The target is an EthD domain-containing protein from the leotiomyceta fungi, and the binder is a nanobody (VHH). The site spans a helical surface and a neighbouring strand.

Target sequence: MAQVLVVYPSGPSFDHDYYIKSHMPLVAASWGSAGLLSWEILNFTADAPYQVQATLKWKSIADFEAAAASPAAEKVFGDIKNFTSAEPILLKGDVVASQTLA

Starting nanobody: EVQLVESGGRLVRTGGSLRLSCAASGYTFSSYDMGWFRQAPGKEREVVAAISALGAITWYADSVKGRFTISRDNAKNTVYLQMNSLKPEDTAVYYCARIRGGIFSIKKERFYDYWGQGTQVTVSS

This is the structural model for those sequences.
Amino acid sequence: MAQVLVVYPSGPSFDHDYYIKSHMPLVAASWGSAGLLSWEILNFTADAPYQVQATLKWKSIADFEAAAASPAAEKVFGDIKNFTSAEPILLKGDVVASQTLA
Amino acid sequence: EVQLVESGGRLVRTGGSLRLSCAASGYTFSSYDMGWFRQAPGKEREVVAAISALGAITWYADSVKGRFTISRDNAKNTVYLQMNSLKPEDTAVYYCARIRGGIFSIKKERFYDYWGQGTQVTVSS
Repeated sequence: MAQVLVVYPSGPSFDHDYYIKSHMPLVAASWGSAGLLSWEILNFTADAPYQVQATLKWKSIADFEAAAASPAAEKVFGDIKNFTSAEPILLKGDVVASQTLA
Repeated sequence: EVQLVESGGRLVRTGGSLRLSCAASGYTFSSYDMGWFRQAPGKEREVVAAISALGAITWYADSVKGRFTISRDNAKNTVYLQMNSLKPEDTAVYYCARIRGGIFSIKKERFYDYWGQGTQVTVSS
């Protein structure tokens, strides 16, 4: 199980409605059969150096890299200009421990 | 200790080919994206190519697209830069570097945390 985090710096405008209603459905349609398991959008508190994070759960880092190298990636990455001029940072890693508490 | 050691830089004629190597040690090589930079005399250091941790994603500067190929061998902890159709404008010190911020951060030098010593490539007319 892996996670990919796409984090957008504070400062530039960000079209939240487009991101949730248009961009994330594009991501899901593009990569839902390629190993993307779920997505979650976080708005940071106002004083943070970042404004928005997408958390993407993937079957593996290898599945993510293959998806990001595929033709569909051009549409997904090329869509960023339609909701922000912020330049995102992409972080990826393996989940090595977790627990759900009641 | 993280170490990156470039090799393979030398004098070549215009139109020639050259392969650079970067041997990595002191960290889990297969967990990091890597990049090649170059710096010509009197110019700022610029990124020329980048490759993702598992090698599936590559990126090239427009000035080198179609001529340069980045690759990696995670079993040998080595990243390569194959340079074909070399031009005098490619004359520079070439550096390999490790990326912290992922493939989206390839153009931003601040996201590279370790650098090699550099290897000189000189392309003669």

Numbering runs sequentially along each chain and follows no antibody scheme. All structures and outcomes here are computed predictions, untested by experiment.

At the start, the binder's CDR2 loop surrounds target E65 with hydrogen bonds, while CDR3 lies along target P88, I89 and L90 and reaches target F77. Salt bridges join binder D33 to target K92 and binder K108 to target E87. Each step mutates the incumbent, the best design so far, and is ranked against it.

## Step 1: A53S

Binder A53, in CDR2, hydrogen-bonds to target E65 through its backbone. The serine variant ranks better and becomes the incumbent. S53 keeps that bond and adds side-chain hydrogen bonds to target E65 and K92, while binder I57 now touches E65. The small hydroxyl probably suits this spot because it can partner both charged groups without crowding them.

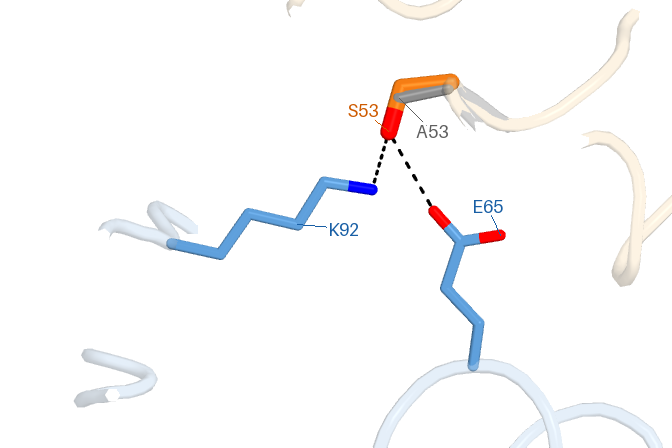
A53S beside target E65 and K92, with the old side chain gray, the new one orange and target residues blue. Only one of the repeated predictions is pictured each time, with dashes for its possible hydrogen bonds; the discussion ignores those that don't recur across predictions.

## Step 2: G101V

In CDR3, binder G101 makes a backbone-to-backbone hydrogen bond with target L90. Valine here is predicted to be harmful, so the incumbent stays. V101 rests against target I89 and L91, and the L90 bond passes to binder G102. In this design, the new hydrophobic contact may not repay the cost of adjusting the loop.

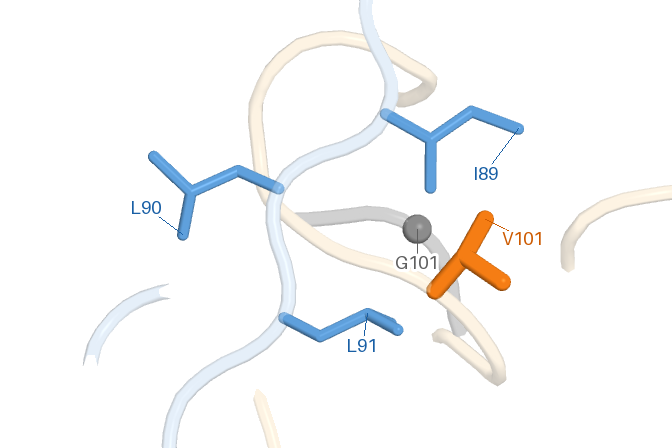
G101V with target I89, L90 and L91.

## Step 3: S52V/A56R

Both CDR2 residues hydrogen-bond to target E65, S52 through its hydroxyl and A56 through its backbone, and A56 also leans on it. The pair ranks far worse and is dropped. The variant cannot be placed reliably on the target. Losing a hydroxyl beside the carboxylate is a plausible cause, but the effect of the arginine cannot be separated from it.

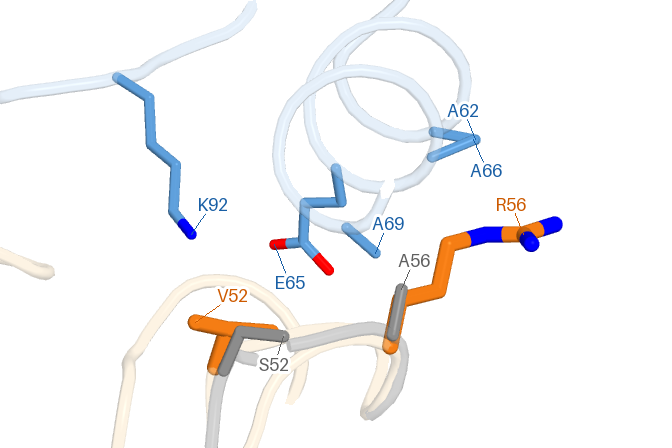
S52V/A56R with target A62, E65, A66, A69 and K92.

## Step 4: S53D

Binder S53 bridges target E65 and K92. Aspartate is predicted to be very harmful, and serine stays. No dependable binding geometry emerges. Although aspartate could in principle pair with K92, it probably puts a negative charge too close to E65, and it cannot donate a hydrogen bond as the hydroxyl does.

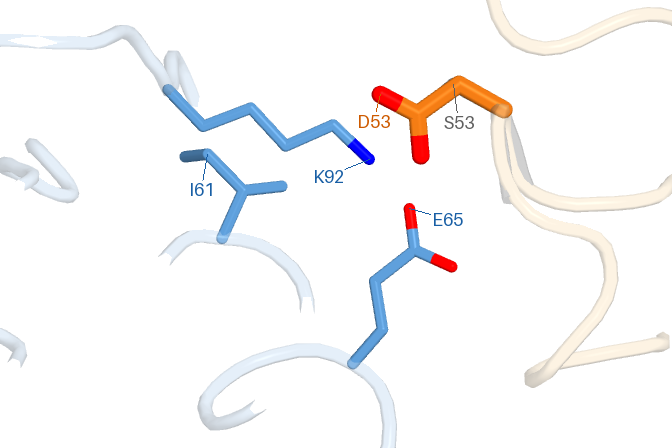
S53D laid onto the earlier design's pose, with target I61, E65 and K92.

## Step 5: F104L

The ring of binder F104, in CDR3, sits against target F77, I80, P88 and L90. With leucine the design ranks worse and is set aside. L104 still reaches F77 and L90 but loses I80 and P88, which suggests that the smaller side chain fills this hydrophobic patch less completely.

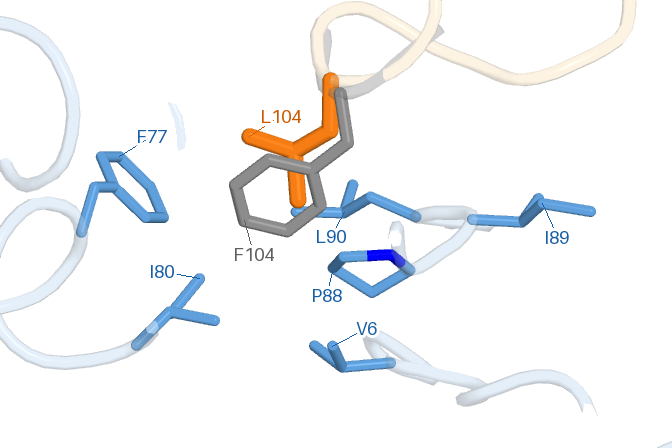
F104L among target V6, F77, I80, P88, I89 and L90.

## Step 6: G101F/G102F

Binder G101 holds the backbone bond to target L90, which the adjacent G102 only grazes. The double mutation ranks worse, and both glycines remain. F101 contacts target I89 and L91, and F102 takes over the bond to L90. Two bulky residues may restrict the loop more than their contacts justify, though neither is tested alone.

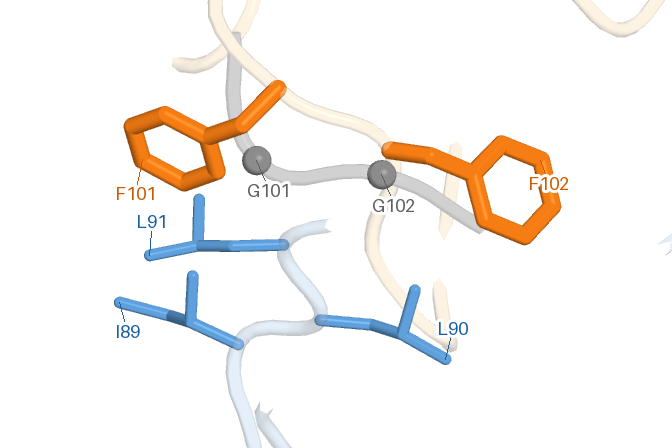
G101F/G102F with target I89, L90 and L91.

## Step 7: I57V/I106Y

Binder I57, in CDR2, touches target E65 and A68, whereas I106, in CDR3, has no lasting contact with the target. Together the mutations rank far better, and both enter the incumbent.

V57 keeps those contacts and adds target A69, while Y106 still has no steady partner on the target. Elsewhere, binder S52 settles against E65 and binder G102 gains a backbone bond to target L90. The shorter valine may seat CDR2 more closely, or tyrosine may help shape CDR3, but the gain cannot be assigned to either.

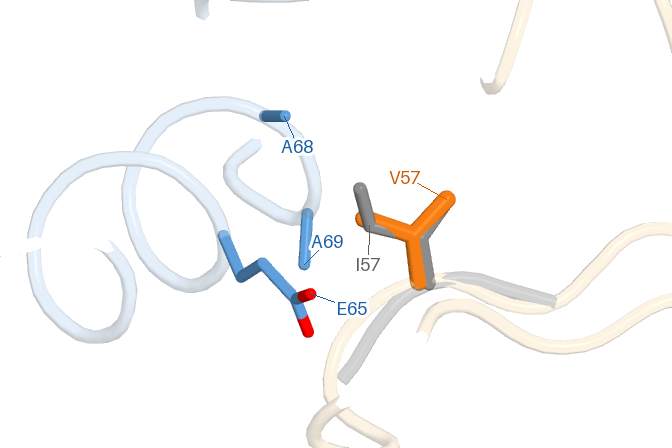
I57V with target E65, A68 and A69.

## Step 8: S53R

In the new incumbent, binder S53 still hydrogen-bonds to target E65 and K92. Arginine is predicted to be strongly harmful and is not kept. R53 retains the backbone bond to E65 but gives up the hydroxyl's bonds and brings a positive charge near K92. Binder G101 also loses its bond to target L90, and binder F104 and K108 lose their packing against target V6 and E87, respectively. Repulsion and bulk probably shift the nanobody enough to disturb CDR3.

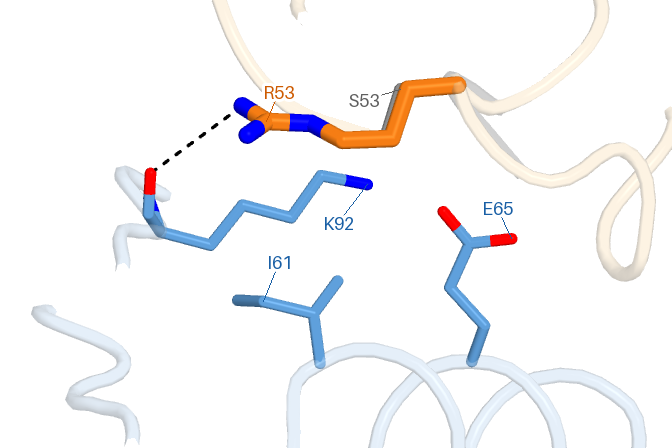
S53R with target I61, E65 and K92.

## Step 9: G101P/I103M

Binder G101 bonds to the backbone of target L90, and binder I103 lies against target F77 and L90. This CDR3 variant ranks far worse, leaving the incumbent unchanged. Its position on the target is uncertain. Proline lacks an amide hydrogen and constrains the backbone, so it may disrupt pairing with the strand, although methionine could also contribute.

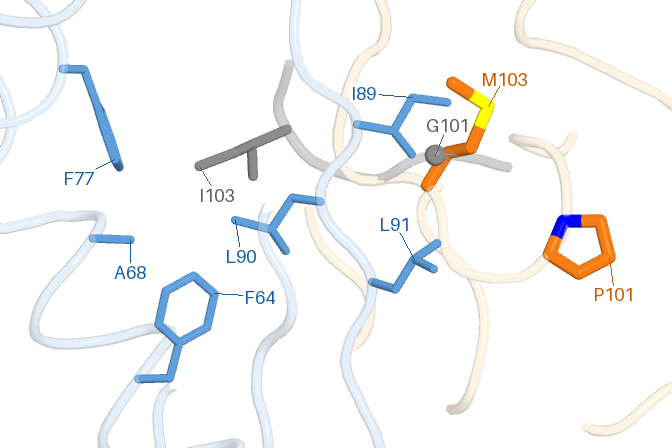
G101P/I103M laid onto the earlier design's pose, with target F64, A68, F77, I89, L90 and L91.

## Step 10: S53D

Aspartate again replaces the binder serine that links target E65 and K92, now with V57 and Y106 present. The result ranks far worse and is discarded. As in step 4, no trustworthy complex is predicted, consistent with a charge conflict at E65 that changes elsewhere do not relieve.

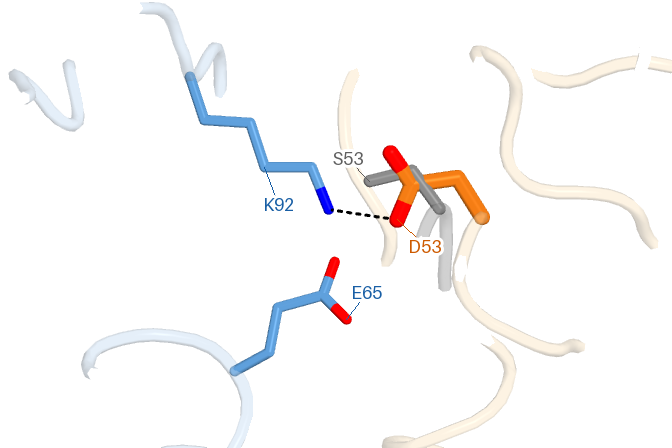
S53D with target E65 and K92.

## Step 11: G101V

The mutation from step 2 returns in the V57/Y106 background, where binder G101 still bonds to the backbone of target L90. This time it is predicted to be helpful, and it joins the incumbent. V101 trades that bond for hydrophobic contact with target I89 and L91.

Binder G102 already bonds to L90 before this mutation, so the loop may be better arranged to accept valine. The resulting contacts resemble those of step 2, however, and do not by themselves explain the reversal.

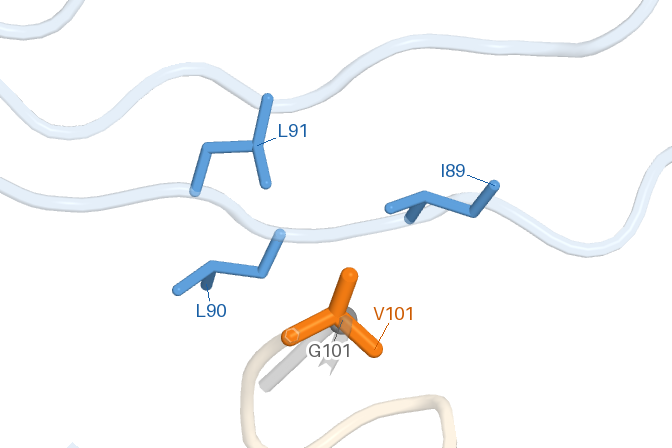
G101V beside target I89, L90 and L91.

## Step 12: A56Y

Binder A56 touches target E65 and gives it a backbone hydrogen bond. Tyrosine is predicted to be harmless, ranking about the same, so the incumbent keeps alanine. Y56 preserves both interactions and extends to target A62 and A66. There seems to be room for a large side chain along the helix, but little reward for filling it.

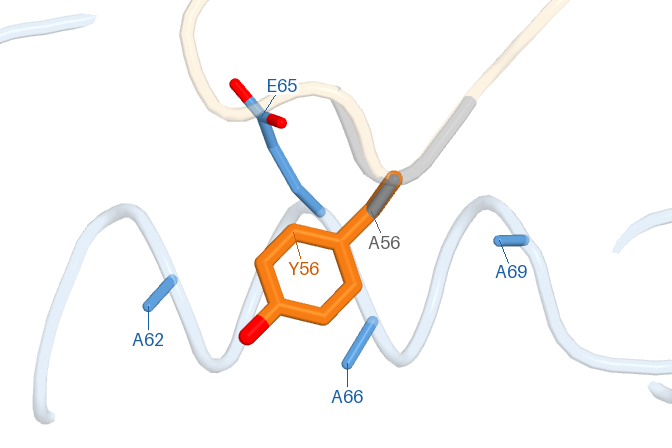
A56Y with target A62, E65, A66 and A69.

## Step 13: F104H

Binder F104 now contacts target V6, F77, I80, P88 and L90. Histidine ranks far worse and is rejected. H104 touches only F77, and the neighbouring binder I103 loses its hold on F77 and L90. A smaller, polar ring is probably a poor match for this nonpolar patch, loosening the adjacent loop as well.

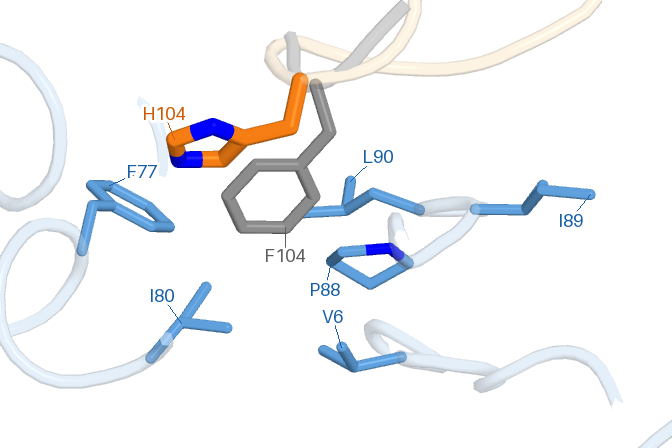
F104H among target V6, F77, I80, P88, I89 and L90.

## Step 14: S105V

Binder S105, in CDR3, only brushes target P88 and I89. The mutation is predicted to be very harmful, and serine is retained. V105 makes equally slight contact, but binder V101 loses its packing against target I89, as does binder K108 against target E87. The effect looks indirect: a branched side chain or a missing hydroxyl may alter the loop's shape.

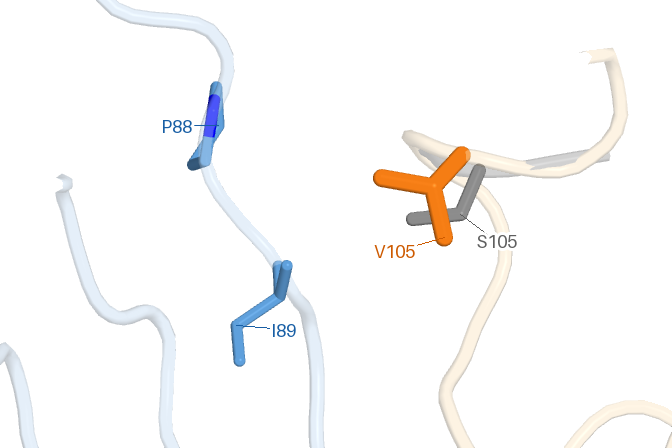
S105V with target P88 and I89.

## Step 15: L54Y/F104Y

Binder L54, in CDR2, rests on target I61, A62 and E65 and makes a backbone bond to E65. Binder F104 occupies the patch around target F77 and L90. With two tyrosines the design ranks far worse and is not carried forward. No reliable arrangement is found for the complex. Either site may lack space or a partner for a phenolic hydroxyl, and this step cannot tell which.

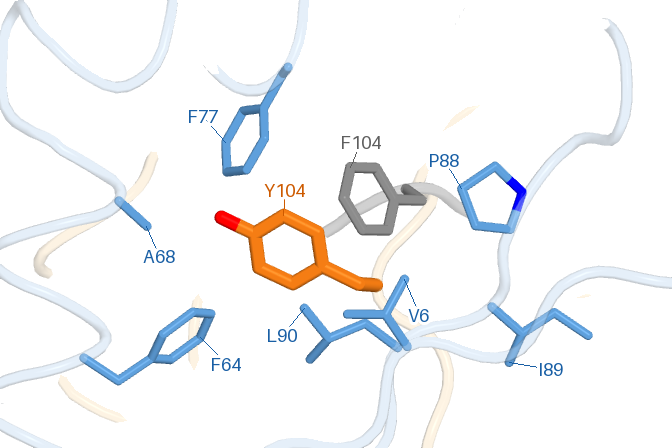
F104Y laid onto the earlier design's pose, with target V6, F64, A68, F77, P88, I89 and L90.

## Step 16: F104L/K108R

Binder F104 covers the hydrophobic patch, while K108, also in CDR3, lies against target E87 and forms a salt bridge with it. The combination ranks about level with the incumbent, which stays. L104 keeps target F77, P88 and L90 but loses V6 and I80. R108 maintains the salt bridge and adds hydrogen bonds to the backbones of E87 and P88. Given step 5, arginine may offset a cost from leucine, but the background differs and K108R is not tested alone.

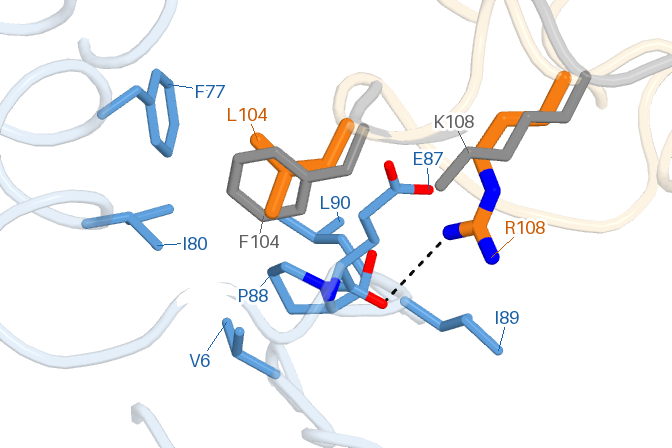
F104L/K108R with target V6, F77, I80, E87, P88, I89 and L90.

## The resulting design

The best design is the incumbent from step 11, carrying A53S/I57V/G101V/I106Y. It ranks far better than the start, and its interface is predicted with confidence.

Final nanobody: EVQLVESGGRLVRTGGSLRLSCAASGYTFSSYDMGWFRQAPGKEREVVAAISSLGAVTWYADSVKGRFTISRDNAKNTVYLQMNSLKPEDTAVYYCARIRVGIFSYKKERFYDYWGQGTQVTVSS

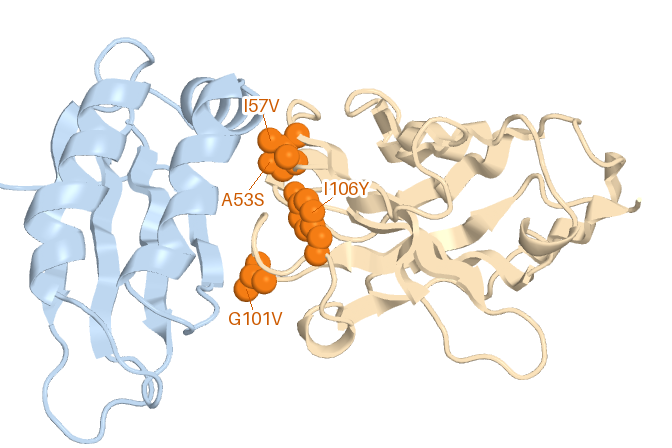
The whole final complex, with the target pale blue, the binder pale orange and side chains that differ from the start as orange spheres.

## What this target wants

At target E65, the predictions favor a cradle of hydrogen bonds from the backbone of binder residues 53 to 56 and the hydroxyls of S52 and S53. Position 53 does best small, neutral and polar, joining binder D33 in engaging target K92. Binder L54 and V57 supply aliphatic contact with the helix, and position 56 accepts alanine or tyrosine.

Along the strand, they favor a backbone bond from binder G102 to target L90, flanked by hydrophobic side chains. Binder V101 covers target I89 and L91, though it helps only once I57V/I106Y is present. Binder I103 meets target F77 and L90, and binder F111 meets target I89. Phenylalanine at binder position 104 covers the nonpolar patch most fully, and a positive residue at 108 pairs with target E87.

The predictions argue against either charge at binder position 53, histidine at 104 and valine in place of S105, despite that serine's slight contact. They also disfavor S52V/A56R, G101F/G102F, G101P/I103M and L54Y/F104Y, each judged only as a pair.